# Fitting a nanobody to a DUF1819 domain

A surface that mixes charged and oily side chains poses a chemical problem: a binder must cover the nonpolar patches without stranding nearby charges away from water. This largely helical site, on a DUF1819 domain-containing protein from Longimonas, set valines, an isoleucine and a tryptophan among acidic and basic residues.

Target sequence: MPYRTTFAAGTLLHDEVRCVLRAAGSDGSLDDVSPEVLDINSAAGRERRFLEVKRRLQNVEQRIWADLLTLSPAEQRVVLYYVCMKTYALVRDIHMNAVLPAWRSIAQSLGAVDIQRVLDTQADNHPEIDDWSPETHDKIQQVVRRMLSDVGLLQGGQLQRIRLPYAFWARFARVGDVWFLEAMLLNKEERAAAINAARMSGNASVG

Starting nanobody: DVQLQASGGGSVQAGGSLRLSCVASQNIDSFYEVGWYRQVPGSQRERVALIIEDIIDYAGSVEGRFTISRDNAKNSIYLQMNNLKPEDSAVYYCRAQRYDQYWGQGTQVTVSS

The two are predicted to dock like this:
């Protein structure tokens, strides 16, 4: 499956998602939400952004984001980054192959070159990467680093952890996405705590 | 593109034992979760036994009777089922998850009273 790069038009879309969810039904349904809830002047731009928000949210289980507005702003941004990684395989693969190794290094730093190295490596299985312009490569590097900064993983080129309650992290274990706990730089003991919290609150669902 | 092949099902009298096996087409130590689910016709698949990183998790109905294990060198996951009961009769599915989830084809276990 070829990589999609349409995420590059926006980052986490935090404000937009909040606007859409304020208008959503109590059950989290997006069916009756109008693009007019977005504070965007251009009608075409408003429609385009609304469709992107819906696409991202509908790509994951509703229980991940249905209660978003009750979460802290930091927790909200983590949920939205999870949604981006689930929607865009390129964002996920850059994270797992650049961010995780950089975190495990002594410097714990991340720059554009680390992302470009992943693009070069992934081109073996994703030949479309070699057809993208240098400007597209630069844009991908910039947007992914902006997402990492917005979610709180990157500051001034340095990687850092996001400290949140294990009850919050358990939501991702509950849907079976333990990989995301590692992606968010939880160590083995912290991931075990989140997994155990998920087991205490209910059974894992099946597809 | 990950393939899981389950085997070892069959018919057994209550109180008997069976050992299920699941062979993966890829190295199983790259998965965050591996394990077994089961399904009776007309019901949803239910959790039986999981290995989630280093945590082993059993359904209450099988704890003490079933043992999950894995052999990374053989890319295999096992379920040793002892003291089988008629209510354990089901199709048993192995499952593995990295970013996506993968399911085996299932193996039938039938326990006669």
């Amino acid at each position: 499956m070829p990589y999609r790069t349409t995420f590059a038009a926006g980052t986490l879309l935090h404000d937009e998602v909040r606007c859409v969810l304020r208008a959503a039904g109590s059950d989290g349904s997006l069916d009756d939400v109008s693009p007019e809830v977005l504070d965007i002047n251009s009608a075409a731009g408003r429609e385009r952004r609304f469709l992107e928000v819906k696409r991202r949210l509908q790509n994951v289980e509703q229980r991940i984001w249905a209660d978003l507005l009750t979460l802290s702003p930091a927790e909200q941004r983590v949920v939205l980054y999870y949604v981006c990684m689930k929607t865009y395989a390129l964002v996920r693969d850059i994270h797992m192959n650049a961010v995780l190794p950089a975190w495990r290094s002594i410097a714990q730093s991340l720059g554009a070159v680390d992302i470009q190295r992943v693009l070069d490596t992934q081109a073996d299985n994703h030949p479309e990467i070699d057809d993208w312009s240098p400007e597209t490569h630069d844009k991908i590097q910039q947007v992914v680093r902006r997402m990492l900064s917005d979610v709180g993983l990157l500051q001034g080129g340095q990687l850092q952890r996001i400290r949140l309650p294990y009850a919050f992290w358990a939501r991702f274990a509950r849907v079976g996405d333990v990989w995301f706990l590692e992606a968010m730089l939880l160590n083995k003991e912290e991931r075990a705590a989140a997994i155990n919290a998920a087991r205490m609150s209910g059974n894992a669902s099946v597809g | 593109d990950v393939q899981l092949q389950a085997s070892g099902g069959g018919s057994v009298q209550a109180g008997g034992s069976l050992r299920l096996s699941c062979v993966a087409s890829q190295n199983i130590d790259s998965f965050y979760e591996v394990g077994w689910y089961r399904q009776v016709p007309g019901s949803q698949r239910e959790r039986v036994a999981l290995i989630i990183e280093d945590i082993i998790d059993y359904a209450g109905s099988v704890e003490g009777r079933f043992t999950i294990s894995r052999d990374n060198a053989k890319n295999s996951i096992y379920l040793q089922m002892n003291n089988l009961k008629p209510e354990d009769s089901a199709v048993y599915y192995c499952r593995a998850q990295r970013y996506d989830q993968y399911w085996g084809q299932g193996t039938q276990v039938t326990v006669s009273s």

Nothing was tested at the bench; all structures and effects on binding were model predictions. Numbering runs sequentially along each chain, not by an antibody scheme.

The nanobody began with Tyr32 from CDR1, a stretch of CDR2 from Ile52 to Asp57, and Gln97 and Tyr99 from CDR3 against the target, along with framework Tyr37. Each trial was made from, and compared with, the best design so far, called the current lead.

## Trial 1: Y32F

Y32F, in CDR1, was predicted to weaken binding. Phenylalanine still packed against the target's Val178, Trp179 and Glu182, but lacked the hydroxyl that had hydrogen-bonded to Glu182. That bond probably accounted for the difference, and tyrosine stayed.

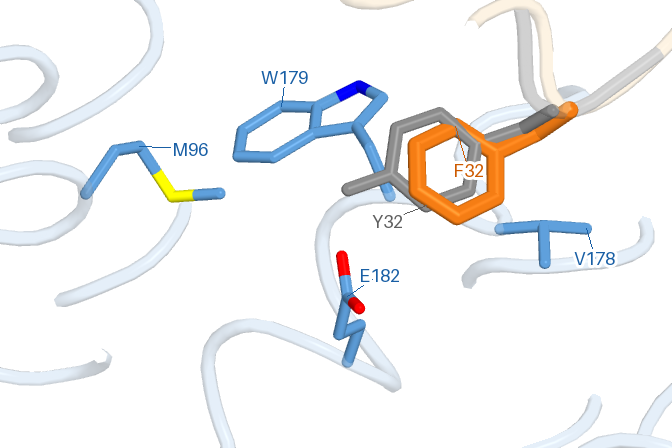
Y32F beside target Val178, Trp179 and Glu182, with the old side chain gray, the new one orange and target residues blue. Dashes in these pictures mark polar contacts in a single prediction; the text goes by what most predictions agree on, which may be fewer bonds.

## Trial 2: Q101P

The CDR3 substitution Q101P was predicted to stabilize the complex and entered the current lead. Glutamine had only grazed the target's Gly207, and proline made no lasting contact. Contacts therefore did not explain the gain, although proline may have stiffened the loop.

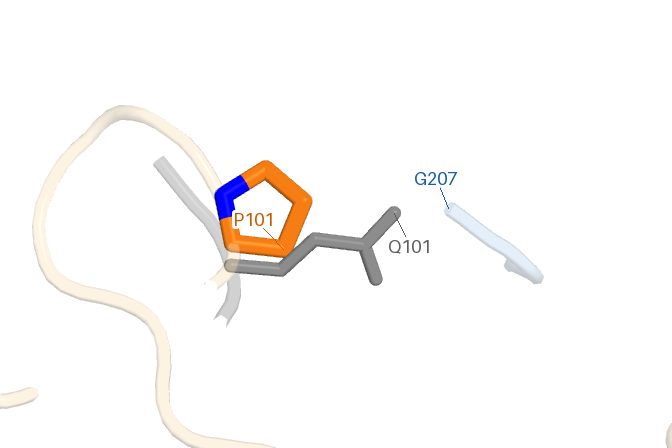
Q101P near target Gly207.

## Trial 3: Q97K and R98K

Together, Q97K and R98K in CDR3 were predicted to boost binding, and both were kept. Gln97 had hydrogen-bonded to the target's Asp177 and Gly176 backbone. Lys97 preserved the backbone bond, packed against Gly176 and formed a salt bridge with Asp177. Position 98 merely brushed target Trp179 either way. The new charge pair was a plausible cause, but neither substitution was tested alone.

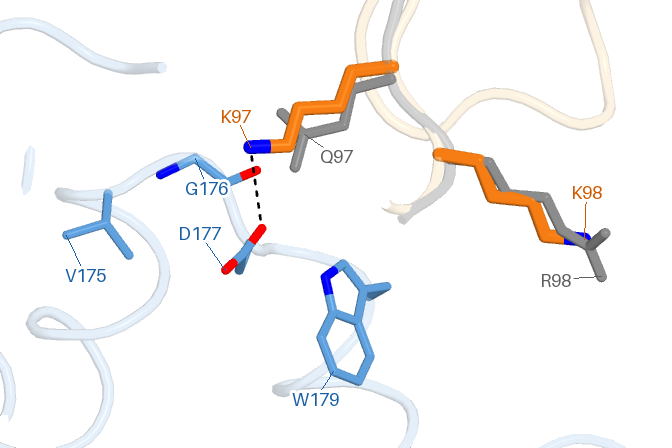
Q97K and R98K with target Gly176, Asp177 and Trp179.

## Trial 4: Y32I

Y32I was predicted to destabilize the complex and was dropped. Isoleucine covered the target's Val178 and Trp179 but lost all contact with Glu182. Elsewhere, binder Ile52 gained contact with Val178, while Tyr99 lost target Met96. As with phenylalanine, nonpolar packing apparently could not replace the hydrogen bond.

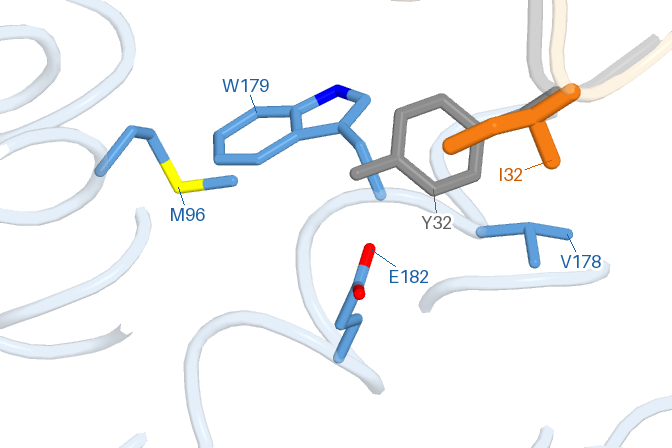
Y32I with target Met96, Val178, Trp179 and Glu182.

## Trial 5: K97Y

Predicted binding diminished with K97Y, so lysine remained. Tyrosine packed against the target's Gly176 and Asp177 and hydrogen-bonded to the latter, but the salt bridge and backbone bond were gone. A positive charge seemed to suit Asp177 better than a neutral donor.

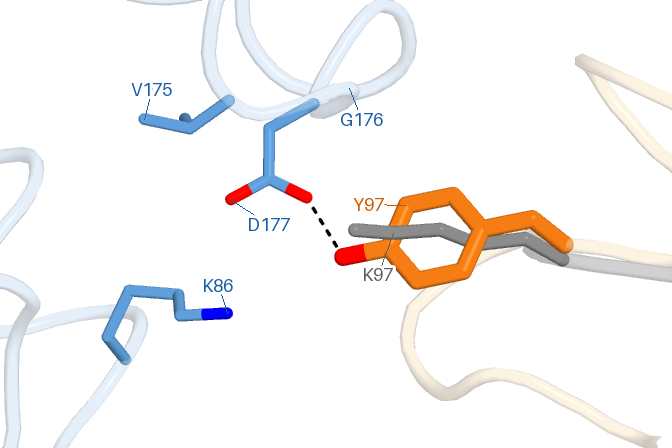
K97Y beside target Gly176 and Asp177.

## Trial 6: Y99D

Y99D, in CDR3, was predicted to weaken binding severely and was discarded. Tyrosine had rested against the target's Arg92, Met96 and Trp179; with aspartate, the nanobody could not be placed reliably. A short, charged side chain was probably a poor cover for that broad surface.

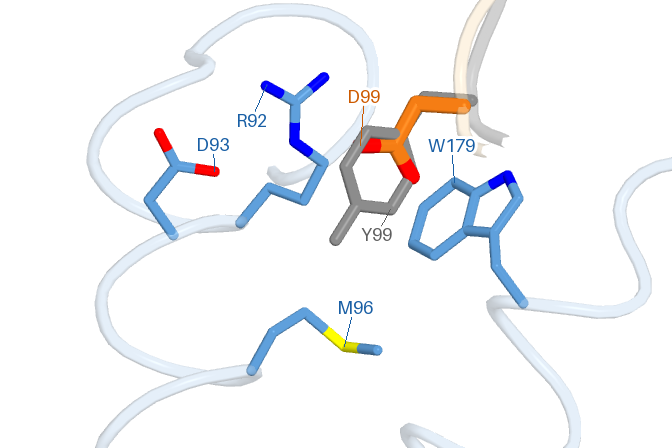
Y99D, laid onto the earlier design's pose, with target Arg92, Asp93, Met96 and Trp179.

## Trial 7: E53L and K97D

Combining E53L in CDR2 with K97D in CDR3 was predicted to destabilize the complex greatly, and neither was retained. Glu53 had packed against the target's Val178 and formed a salt bridge with Arg191, while Lys97 had paired with Asp177. The variant's position on the target was uncertain. Removing one charge and reversing another could each have hurt, but their shares could not be separated.

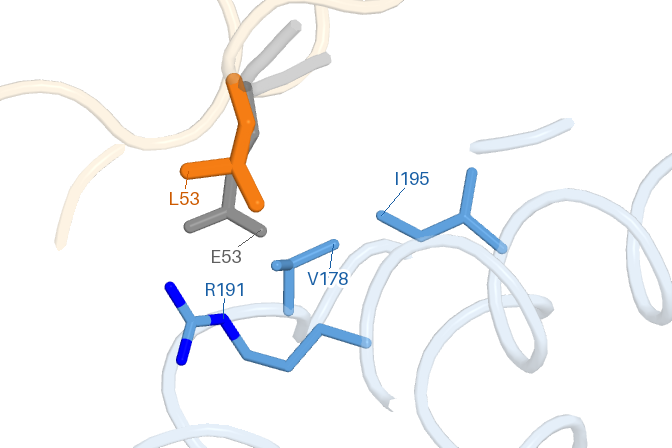
E53L, laid onto the earlier design's pose, with target Val178, Arg191 and Ile195.

## Trial 8: L50I

L50I, in CDR2, left predicted binding about the same, and leucine stayed. It had only skimmed the target's Val206, so little seemed to be lost when isoleucine made no consistent contact.

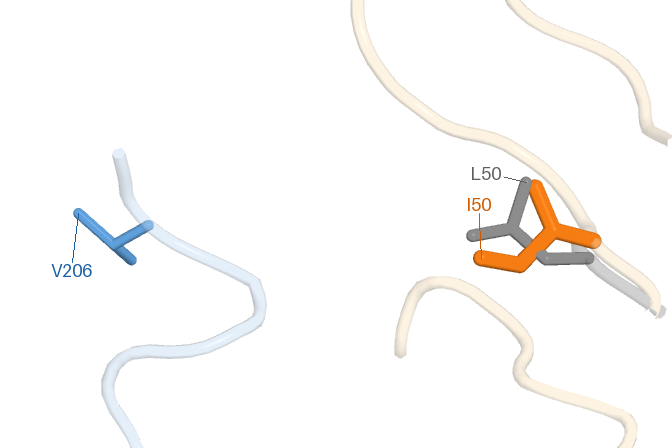
L50I near target Val206.

## Trial 9: D54E

The CDR2 substitution D54E made no clear difference to predicted binding and was not adopted. Both acids formed a salt bridge with the target's Lys188, whose flexible side chain presumably accommodated the extra length.

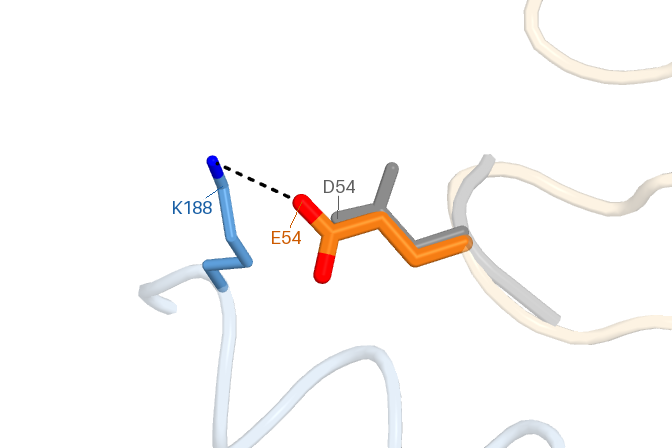
D54E beside target Lys188.

## Trial 10: D57L

D57L, also in CDR2, was predicted to diminish binding and was set aside. Leucine lay against the target's Arg199, as aspartate had, but could not form the salt bridge. The charge appeared to matter beyond simple contact.

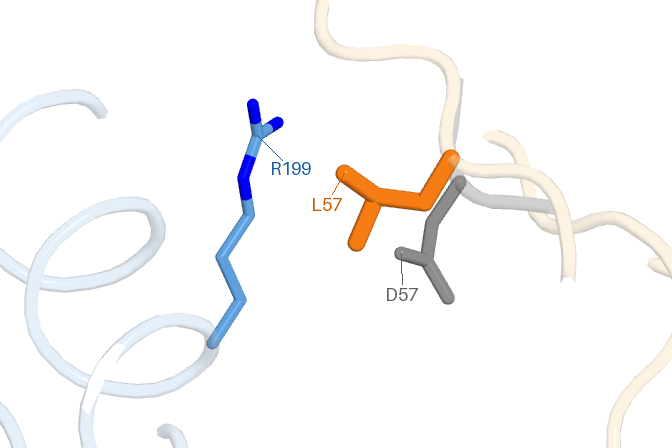
D57L beside target Arg199.

## Trial 11: D54N

With D54N, the predicted stability of the complex hardly changed, and aspartate was retained. Neutral asparagine lost the salt bridge to the target's Lys188 and found no other regular partner. This pair apparently contributed little, as often happens when water competes for both charges.

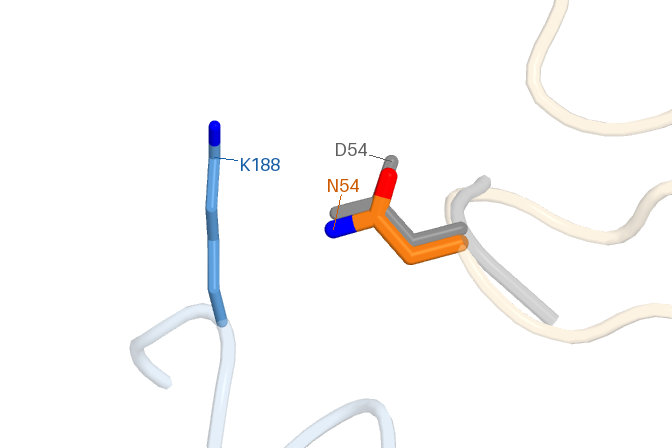
D54N near target Lys188.

## Trial 12: Y99F

Y99F was predicted to leave binding essentially unchanged and was not carried forward. Phenylalanine met the same target residues as tyrosine: Arg92, Met96 and Trp179. Set beside the aspartate result, this suggested that the ring mattered and the hydroxyl was dispensable.

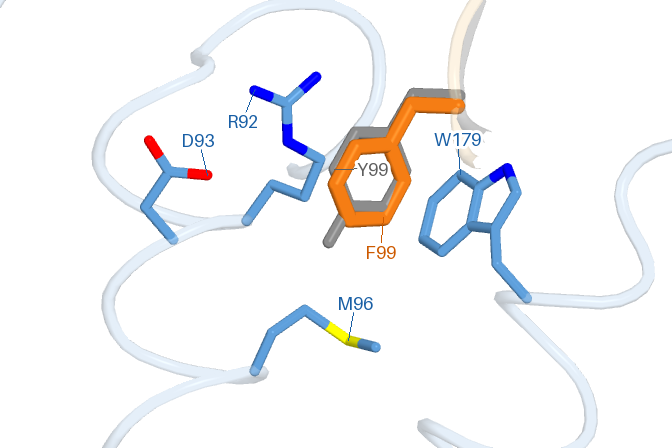
Y99F with target Arg92, Met96 and Trp179.

## Trial 13: E33I

E33I, in CDR1, was predicted to strengthen binding and joined the current lead. Glutamate had scarcely reached the target's Val206, whereas isoleucine packed against Gly176 and Val178. Covering this patch with a nonpolar side chain apparently outweighed the loss of binder Lys97's hydrogen bond to the Gly176 backbone.

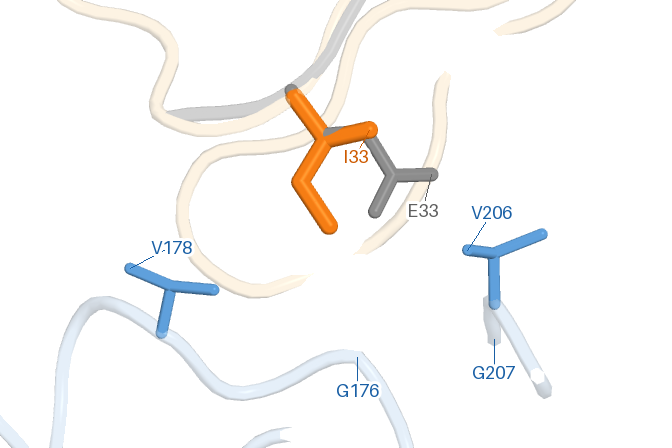
E33I with target Gly176, Val178 and Val206.

## Trial 14: I56L

Predicted binding held roughly steady with I56L in CDR2, so isoleucine stayed. A glancing contact with the target's Arg199 became a hydrogen bond from the binder's backbone, with no evident benefit.

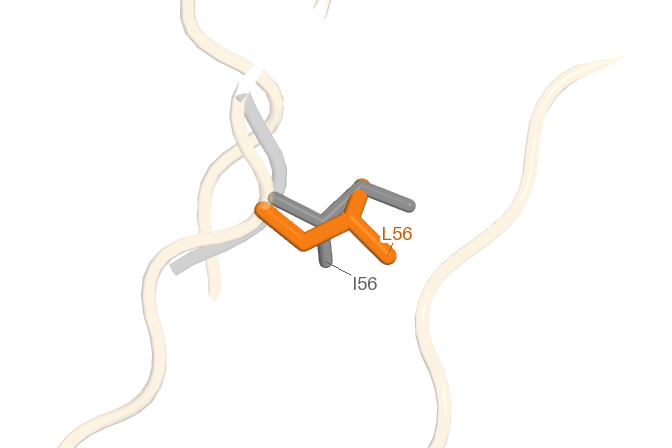
I56L, with no target residue close enough to be drawn.

## Trial 15: Y99F

Repeated with Ile33 in place, Y99F again had little predicted effect on binding and was not kept. Tyr99 now packed against only the target's Arg92 and Trp179. Phenylalanine added Met96, yet the two rings still seemed interchangeable.

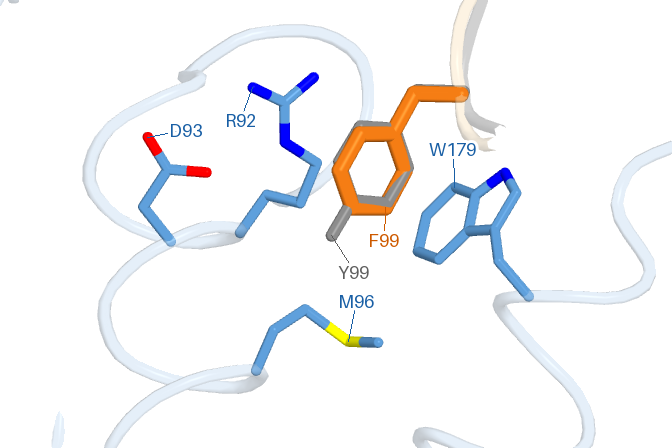
Y99F beside target Arg92, Met96 and Trp179.

## Trial 16: I33R and L50I

The pairing of I33R and L50I was predicted to diminish binding sharply, and both were dropped. Arg33 left the target's Gly176 and Val178 to hydrogen-bond with the Val206 backbone and pack against Gly207. Ile50 lost leucine's faint touch on Val206, and binder Lys97 regained its bond to Gly176. Since L50I alone had been neutral in an earlier design, arginine was the likelier cause: like glutamate, it failed to cover the nonpolar patch.

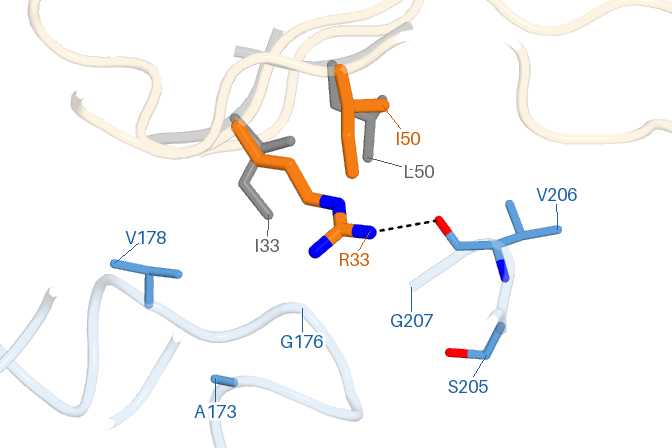
I33R and L50I with target Gly176, Val178, Val206 and Gly207.

## Trial 17: I52T

I52T, in CDR2, was predicted to destabilize the complex markedly and was rejected. The smaller, polar threonine hardly reached the target's Ile195, against which isoleucine had packed. Binder Glu53 lost its packing on Val178 and Arg191 and approached the like-charged Glu182, while Tyr32 stopped packing on Glu182. New contacts from binder Arg47 to Ser205 and Leu50 to Val206 did not compensate. Ile52 seemed to hold its neighbors in position.

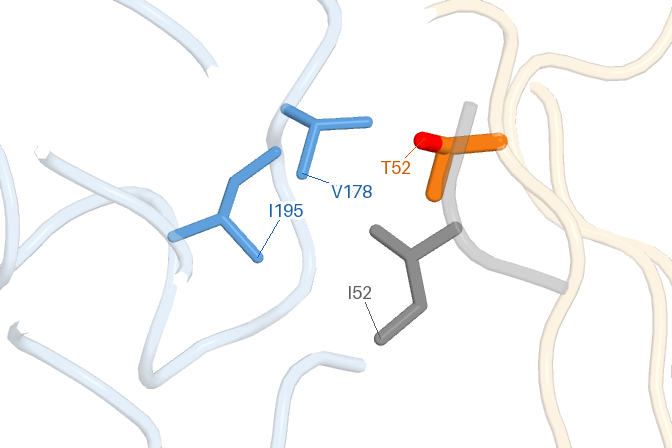
I52T with target Val178 and Ile195.

## Trial 18: I55W

A large drop in predicted binding followed I55W in CDR2, so isoleucine remained. It had nestled against the target's Ala192, Ile195 and Arg199, whereas tryptophan only brushed Arg199. Binder Asp57 also lost its packing on that arginine. The bulky ring probably could not fit against the helix.

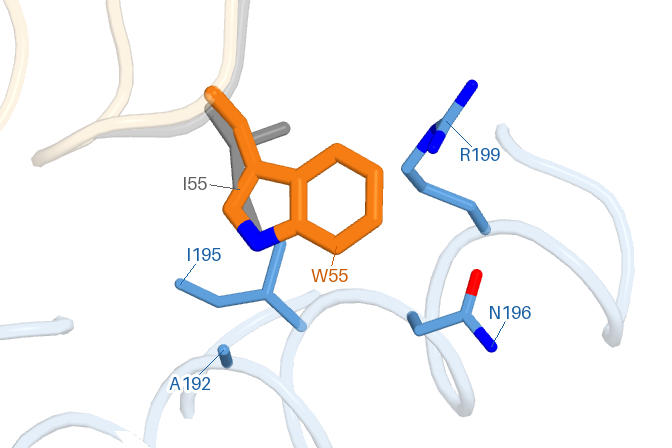
I55W with target Ala192, Ile195 and Arg199.

## The best design

The best design carried E33I, Q97K, R98K and Q101P. It was predicted to bind far more strongly than the starting nanobody, and its interface was modelled with confidence.

Final nanobody: DVQLQASGGGSVQAGGSLRLSCVASQNIDSFYIVGWYRQVPGSQRERVALIIEDIIDYAGSVEGRFTISRDNAKNSIYLQMNNLKPEDSAVYYCRAKKYDPYWGQGTQVTVSS

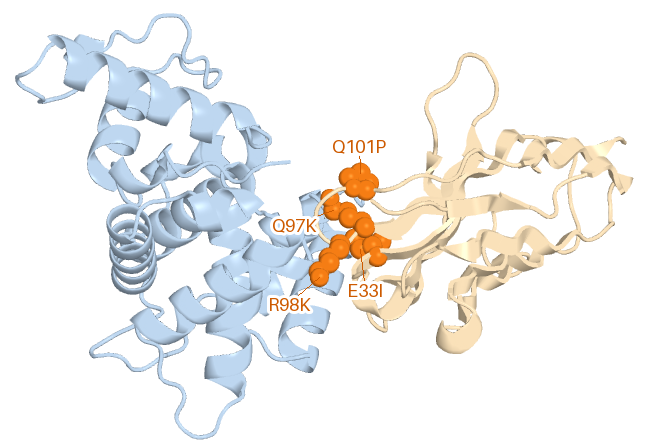
The final complex, with the target pale blue, the binder pale orange and side chains that differ from the start as orange spheres.

## What this target wants from a binder

The predictions favored isoleucine at three binder positions: 33 over the target's Gly176 and Val178, 52 against Ile195, and 55 against Ala192, Ile195 and Arg199. They also favored two aromatic rings. Position 32 needed tyrosine, apparently to combine packing on Val178 and Trp179 with a hydrogen bond to Glu182, while position 99 accepted tyrosine or phenylalanine against Arg92 and Trp179.

Among charges, the predictions favored binder Lys97 opposite Asp177 and Asp57 opposite Arg199. Binder Glu53 paired with Arg191, though its contribution was never isolated. Positions 50, 54 and 56 tolerated conservative changes, and Pro101 helped without a clear contact. The changes to avoid were a charge at 33, aspartate at 99, a small polar residue at 52, a bulky ring at 55, and loss of the hydroxyl at 32 or the charges at 57 and 97.